# Side-chain swaps in a minibinder against a bacterial DUF4258 protein

The target, a bacterial DUF4258 domain-containing protein: MAAETIDMRDDVTDKYGNLVYLTDERWDHIIEGHGILNGHRAEILSTVRSGKRRRSPYHPEIFFYKKTFRHLKGRLQKIEVVVAFHWQGDKSNNFIVTAYPA

The starting binder, 76 residues long: SKMELARRLLALMKSKGVDLEIEVRITEAATKTKARFDRGEISREEALSIMRGKLAEVDISESLKRRLARIIKEAL

Folding the sequences together gives this model.
């Protein structure tokens, strides 16, 4: 699974202490669907690091992080990041699924 | 209800192997739009127009888009 490829990823810790990663494969997927985010990988990671988190009421493993970037323009001022929270035994496996202007 | 709408949409999309990102985007948009409709903030036609736009943004077959749209229409 691409989410298990540690050589090609960035890690971030959210304000609750959860380790979350963004693989290069997921980054490419994000850019394919949301080209406006090209060049903003740092903002995606920042959204997980310090954005407001909410849990999906429909996907129990899905959380949304949202952050406002007042220094950016237009649709980039609000970014939402989708994270899947998984467990393998007592180890967490949390990864960024996608991101988009919100 | 929004939960029943979400369950129906997810069941269909999962049966067709839809990317998790698309499942999340469509489900969130549909439940949000239904909530606005239920509160009287938008008409049924406005809700359908919003969802038609959301479905146009995702890379799934036209037949699947029509089936998802029907489920949404039935919930409004």
């Amino acid at each position: 699974m691409a989410a298990e490829t540690i050589d090609m990823r960035d890690d971030v810790t959210d304000k609750y202490g959860n380790l979350v990663y963004l693989t290069d494969e997921r980054w490419d997927h994000i850019i394919e669907g949301h080209g406006i985010l090209n060049g903003h990988r740092a903002e995606i990671l920042s959204t997980v690091r310090s954005g407001k988190r909410r849990r999906s009421p429909y996907h129990p493993e899905i959380f949304f992080y949202k952050k406002t970037f007042r220094h950016l323009k237009g649709r980039l001022q609000k970014i939402e990041v989708v994270v899947a929270f998984h467990w393998q035994g007592d180890k967490s496996n949390n990864f960024i699924v996608t991101a988009y202007p919100a | 209800s929004k939960m029943e709408l979400a369950r129906r949409l997810l069941a269909l999309m999962k049966s067709k192997g839809v990317d998790l990102e698309i499942e999340v985007r469509i489900t969130e948009a549909a439940t949000k739009t239904k909530a606005r409709f239920d509160r009287g903030e938008i008409s049924r036609e406005e809700a359908l127009s919003i969802m038609r736009g959301k479905l146009a943004e995702v890379d799934i077959s036209e037949s699947l888009k029509r089936r998802l749209a029907r489920i949404i229409k039935e919930a409004l």

The target's site comprises a loop (P57 to E61), a strand surface (I62, F64, V82, A84, F95, V97, T98, Y100) and the helical residues R26 and H29. The binder's first helix lies against the loop, while its second also reaches the strands and H29. All structures and outcomes here are computed, not measured, so real binding may differ.

## D19->P

D19->P likely makes the binder neither tighter nor looser than the starting design, which remains the running best. The binder's loop residue D19 only grazes target R26 and H29, and proline makes no lasting contact. Binder E21 gains a salt bridge to R26, with no evident net benefit.

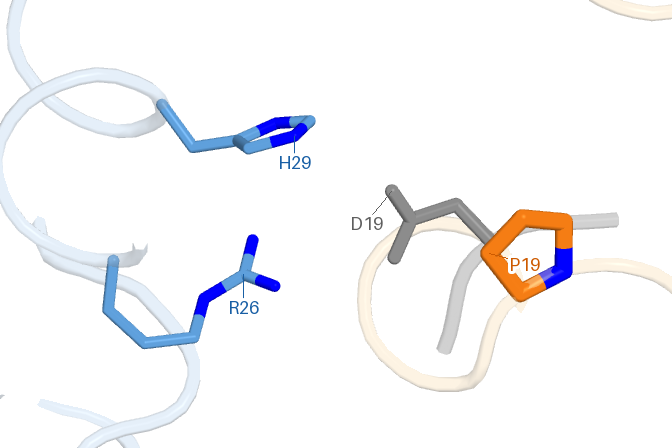
D19->P beside target R26 and H29, with the old side chain gray, the new one orange and target residues blue. In every panel, a dashed line is a polar contact in that particular model; the description keeps to bonds found in a majority of the models.

## L20->F + E23->Q

Predicted affinity for L20->F + E23->Q is compromised. On the binder's second helix, L20 rests on target V97 and E23 brushes target H59. The variant has no reliable pose and is dropped. The aromatic ring may fit poorly, but this pair cannot separate the two swaps.

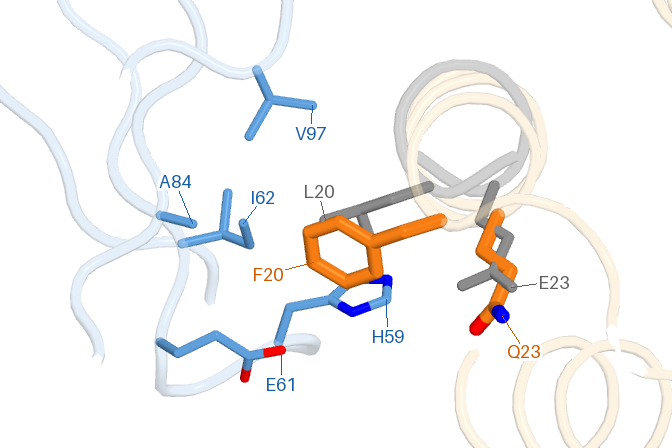
L20->F + E23->Q with target H59, E61, I62, A84 and V97.

## K2->R + T27->V

K2->R + T27->V is expected to tighten the binder's hold, and the variant becomes the running best. Binder position 2, on the first helix, still only skims target Y58, while V27 lies against target Y58 and H59 as threonine did. Replacing a hydroxyl with a methyl may suit those rings, but neither swap can be credited alone.

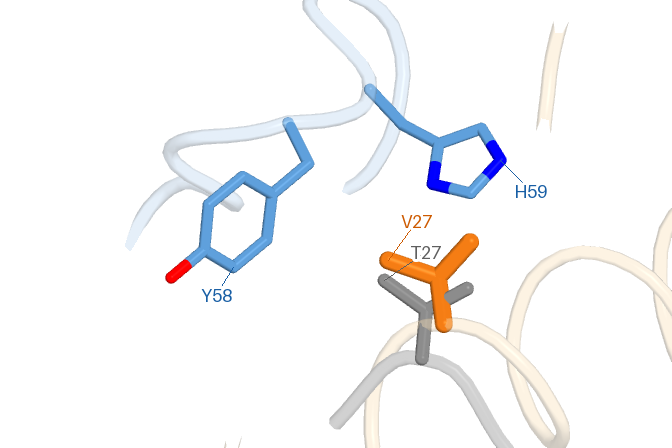
T27->V with target Y58 and H59.

## L20->Y + V27->M

L20->Y + V27->M likely makes the binder much looser than the running best. Binder L20, which now touches target I62, and V27, against the target loop, both give way to larger side chains, and no dependable pose emerges. Either could crowd the interface, though an aromatic at position 20 is common to this setback and the earlier one. Neither swap is kept.

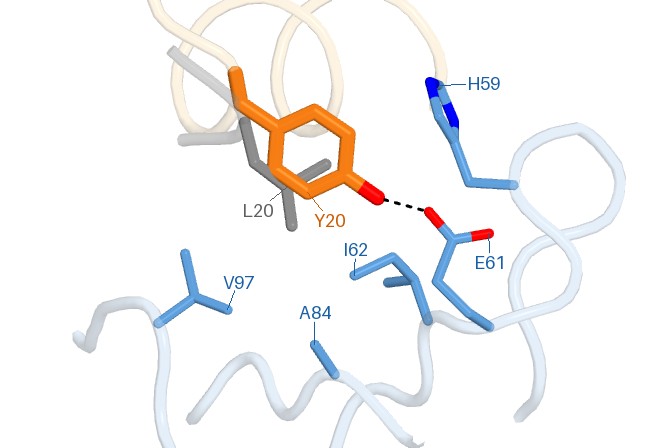
L20->Y with target H59, E61, I62, A84 and V97.

## E23->Q

Predicted affinity for E23->Q is essentially unaltered, so glutamate stays. The neutral amide turns a glancing contact with target H59 into a hydrogen bond, perhaps worth little when water offers the same. This tolerance points to phenylalanine as the likelier problem in L20->F + E23->Q, although the background has since changed.

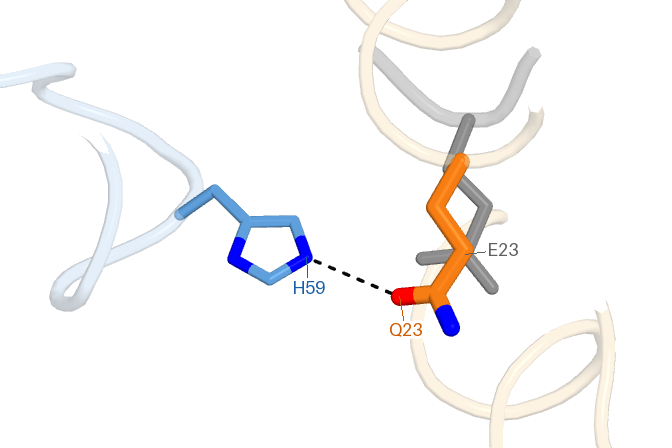
E23->Q beside target H59.

## L20->E

L20->E is expected to loosen the hold, and leucine is retained. Binder L20 sits against target I62, whereas the glutamate variant cannot be placed with confidence. A carboxylate is probably costly to bury on this hydrophobic patch, and nearby target E61 may repel it.

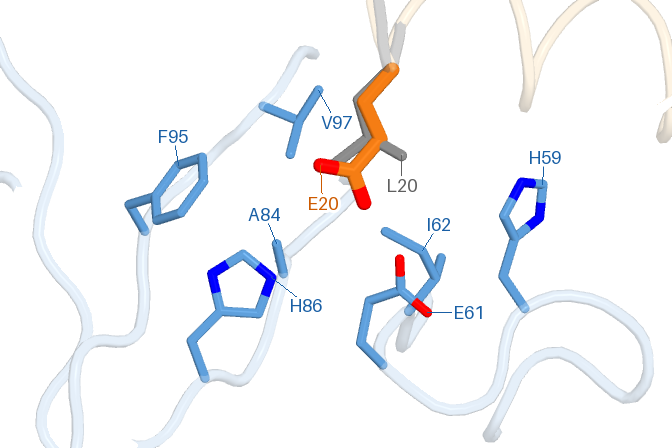
L20->E, laid onto the earlier design's pose, with target H59, E61, I62, A84, H86, F95 and V97.

## R2->P + M3->R

R2->P + M3->R likely makes a looser binder and is set aside. Binder M3 leans on target Y58, with R2 at the ring's fringe, and the variant's pose is uncertain. Proline may alter the start of the helix, or arginine may replace methionine's nonpolar contact poorly.

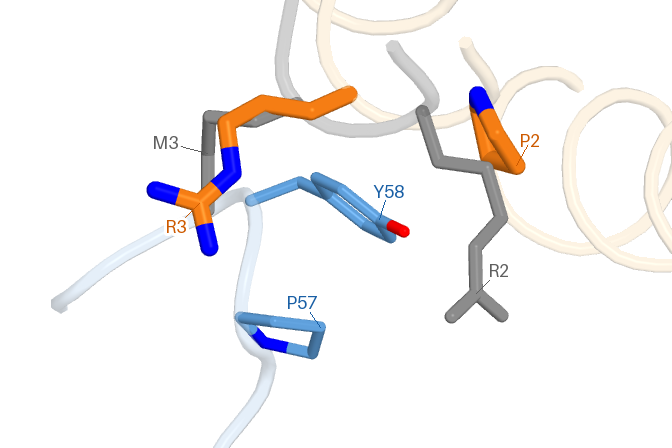
R2->P + M3->R with target P57 and Y58.

## L10->K

With L10->K, predicted affinity is about the same, and the swap is not adopted. Leucine on the binder's first helix touches target Y58 and H59. Lysine keeps the H59 contact and hydrogen-bonds to the Y58 backbone. Binder E23 also settles against H59, but binder L20 leaves target I62 and binder E21 loses its hydrogen bond to target T98. The gains and losses plausibly cancel.

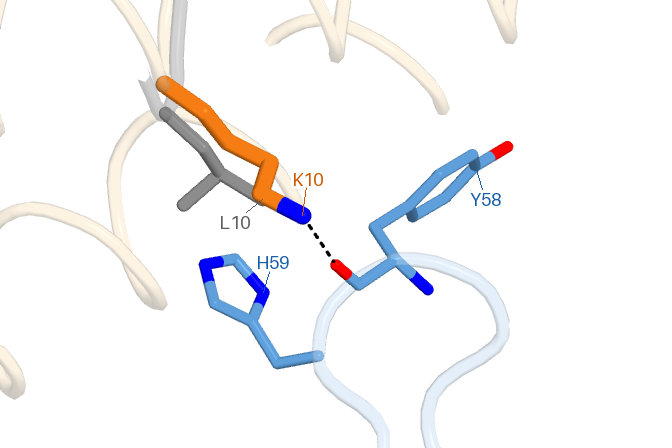
L10->K with target Y58 and H59.

## M3->I

M3->I is expected to leave the hold as it was, so methionine stays. Isoleucine covers target Y58 too, suggesting that either nonpolar shape serves. A salt bridge also appears between binder D19 and target R26, without a clear gain.

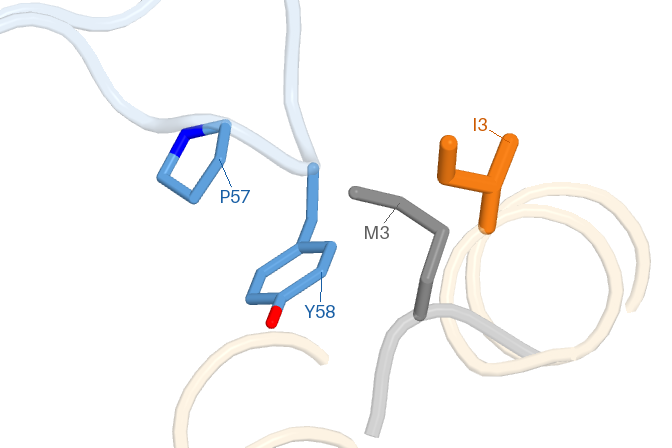
M3->I with target P57 and Y58.

## E21->K + E23->I

E21->K + E23->I likely makes the binder far looser and is discarded. Binder E21 forms a salt bridge with target R26 and both hydrogen-bonds to and rests against target H29 and T98, while binder E23 hardly reaches target H59. The variant has no trustworthy pose. Putting a positive charge beside R26 is the likelier cause, though isoleucine may contribute.

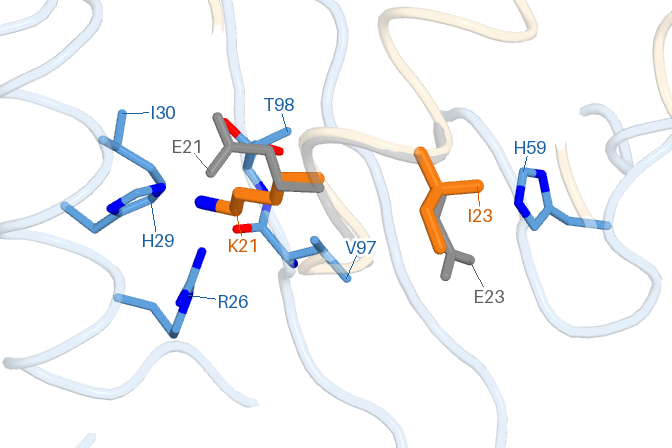
E21->K + E23->I, laid onto the earlier design's pose, with target R26, H29, I30, H59, V97 and T98.

## L20->I

Predicted affinity for L20->I is greatly improved, making it the running best. Where leucine touches target I62, isoleucine nestles among target E61, I62, F95 and V97. The two are isomers, so shape probably matters here: branching nearer the backbone seems to fit the patch better.

The wider interface adjusts too. Binder K14 and D19 form salt bridges with target E61 and R26, respectively. These gains apparently outweigh binder V27 leaving target Y58 and binder E23 approaching the like-charged E61.

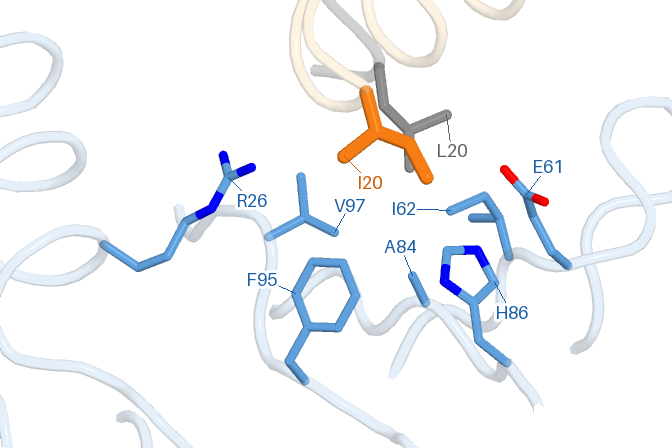
L20->I with target R26, E61, I62, A84, H86, F95 and V97.

## E28->M

E28->M is expected to tighten the hold and joins the running best. Both side chains reach from the binder's second helix to target F64. Glutamate's starting salt bridge to target R54 is already absent, so methionine probably gives up little while offering the ring an uncharged, flexible partner.

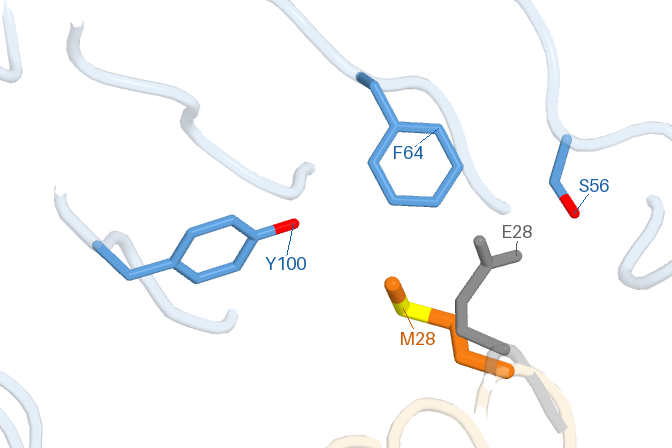
E28->M with target S56, F64 and Y100.

## D19->I

D19->I likely makes the binder much looser, so aspartate stays. The salt bridge to target R26 disappears, and isoleucine finds no stable partner. Binder E21 takes over R26 but stops resting on target T98. D19->P was tolerated when D19 merely grazed R26, which suggests the aspartate matters more in the current pose.

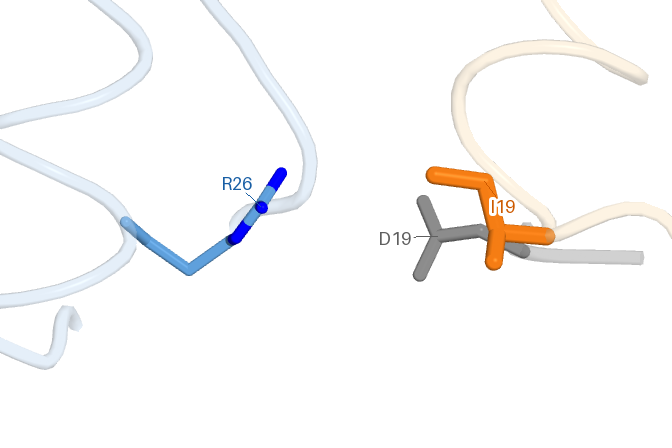
D19->I beside target R26.

## R2->G

Predicted affinity for R2->G is severely compromised, and arginine is retained. By now binder R2 both lies against target Y58 and hydrogen-bonds to it. Glycine, with no side chain, scarcely reaches the ring and may also make the helix end floppier.

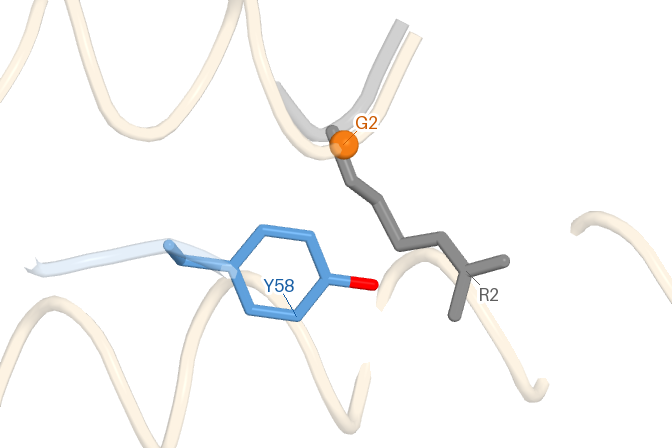
R2->G beside target Y58.

## M3->L + K14->D

M3->L + K14->D is expected to loosen the hold sharply and is not carried forward. Binder M3 covers target Y58, but leucine only brushes it and target P57. Aspartate at binder position 14 forfeits the salt bridge to target E61, and binder E23 loses a hydrogen bond to target H59. Since M3->I was tolerated, the charge reversal is the stronger suspect, but leucine's poorer contact may share the blame.

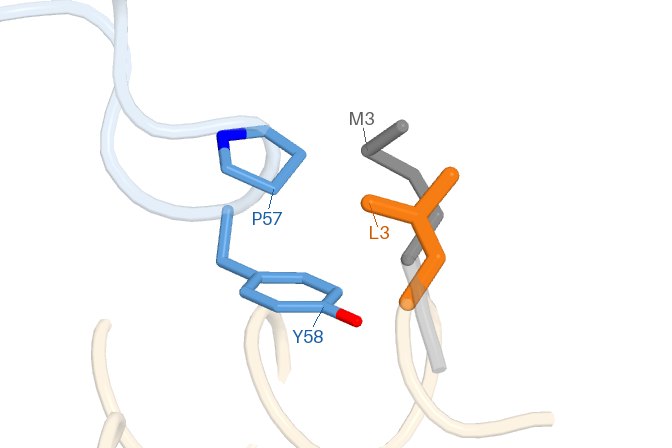
M3->L with target P57 and Y58.

## R2->W

R2->W likely makes a far looser binder, and arginine stays. Its hydrogen bond and close contact with target Y58 give way to a complex with no credible pose. Taken with glycine, this suggests that bulk alone is insufficient and that a long, flexible, polar side chain suits the position.

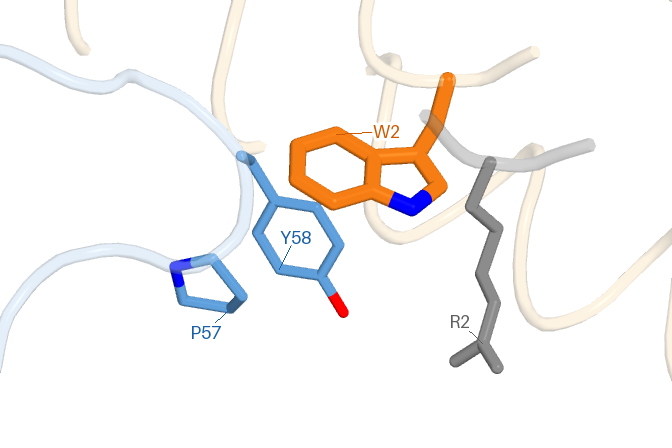
R2->W with target P57 and Y58.

## I20->A

Predicted affinity for I20->A is badly compromised, so isoleucine is kept. A lone methyl group probably cannot fill the space that binder I20 occupies among target E61, I62, F95 and V97, and the variant's placement becomes unreliable.

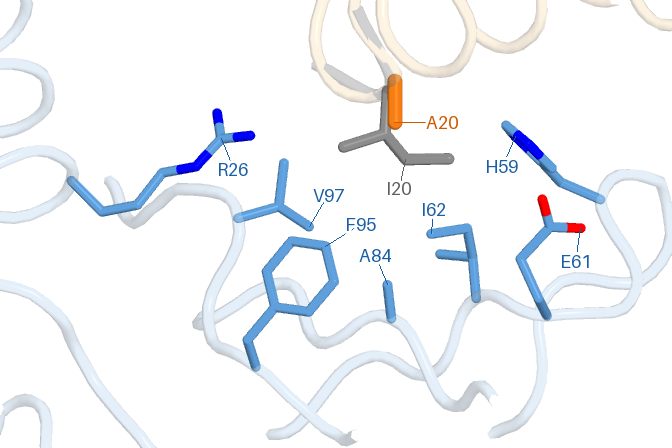
I20->A, laid onto the earlier design's pose, with target R26, H59, E61, I62, A84, F95 and V97.

## The final design

The best design overall carries K2->R + T27->V + L20->I + E28->M. It is predicted to bind far better than the start, with a confidently modelled interface.

Its sequence: SRMELARRLLALMKSKGVDIEIEVRIVMAATKTKARFDRGEISREEALSIMRGKLAEVDISESLKRRLARIIKEAL

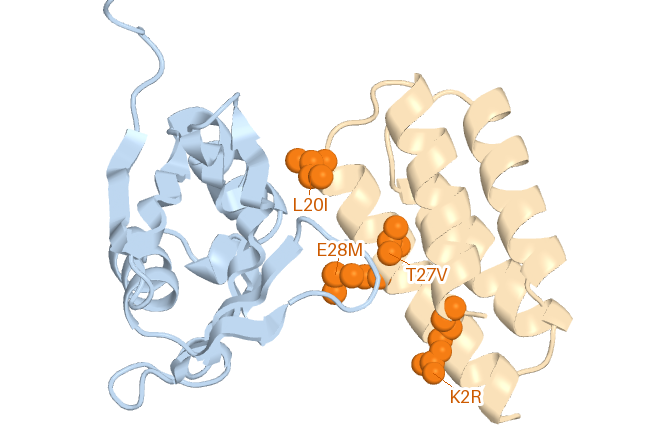
The final complex, with the target pale blue, the binder pale orange and the side chains that differ from the start as orange spheres.

## What this target wants from a binder

The predictions favor a well-fitted aliphatic side chain at binder position 20, against target I62, F95 and V97. Isoleucine does best, while alanine and glutamate do poorly, as do aromatics in paired swaps. Further along that helix, binder V24 meets target I62 and V82, and methionine is preferred to glutamate at position 28, against target F64.

On the target loop, Y58 is covered by binder R2, M3, A6 and T31, and H59 by binder L10. Arginine at position 2 is favored over glycine or tryptophan, while position 3 accepts methionine or isoleucine. Valine at position 27 is supported only together with R2.

Around this core, the predictions favor complementary charges: binder D19 for target R26, and binder K14 for target E61. Reversing the charge at binder position 14 or 21 looks risky, though each was tested only in a pair. New hydrogen bonds from binder positions 10 and 23 bring no predicted gain, so the fit of the nonpolar core appears to deserve attention first.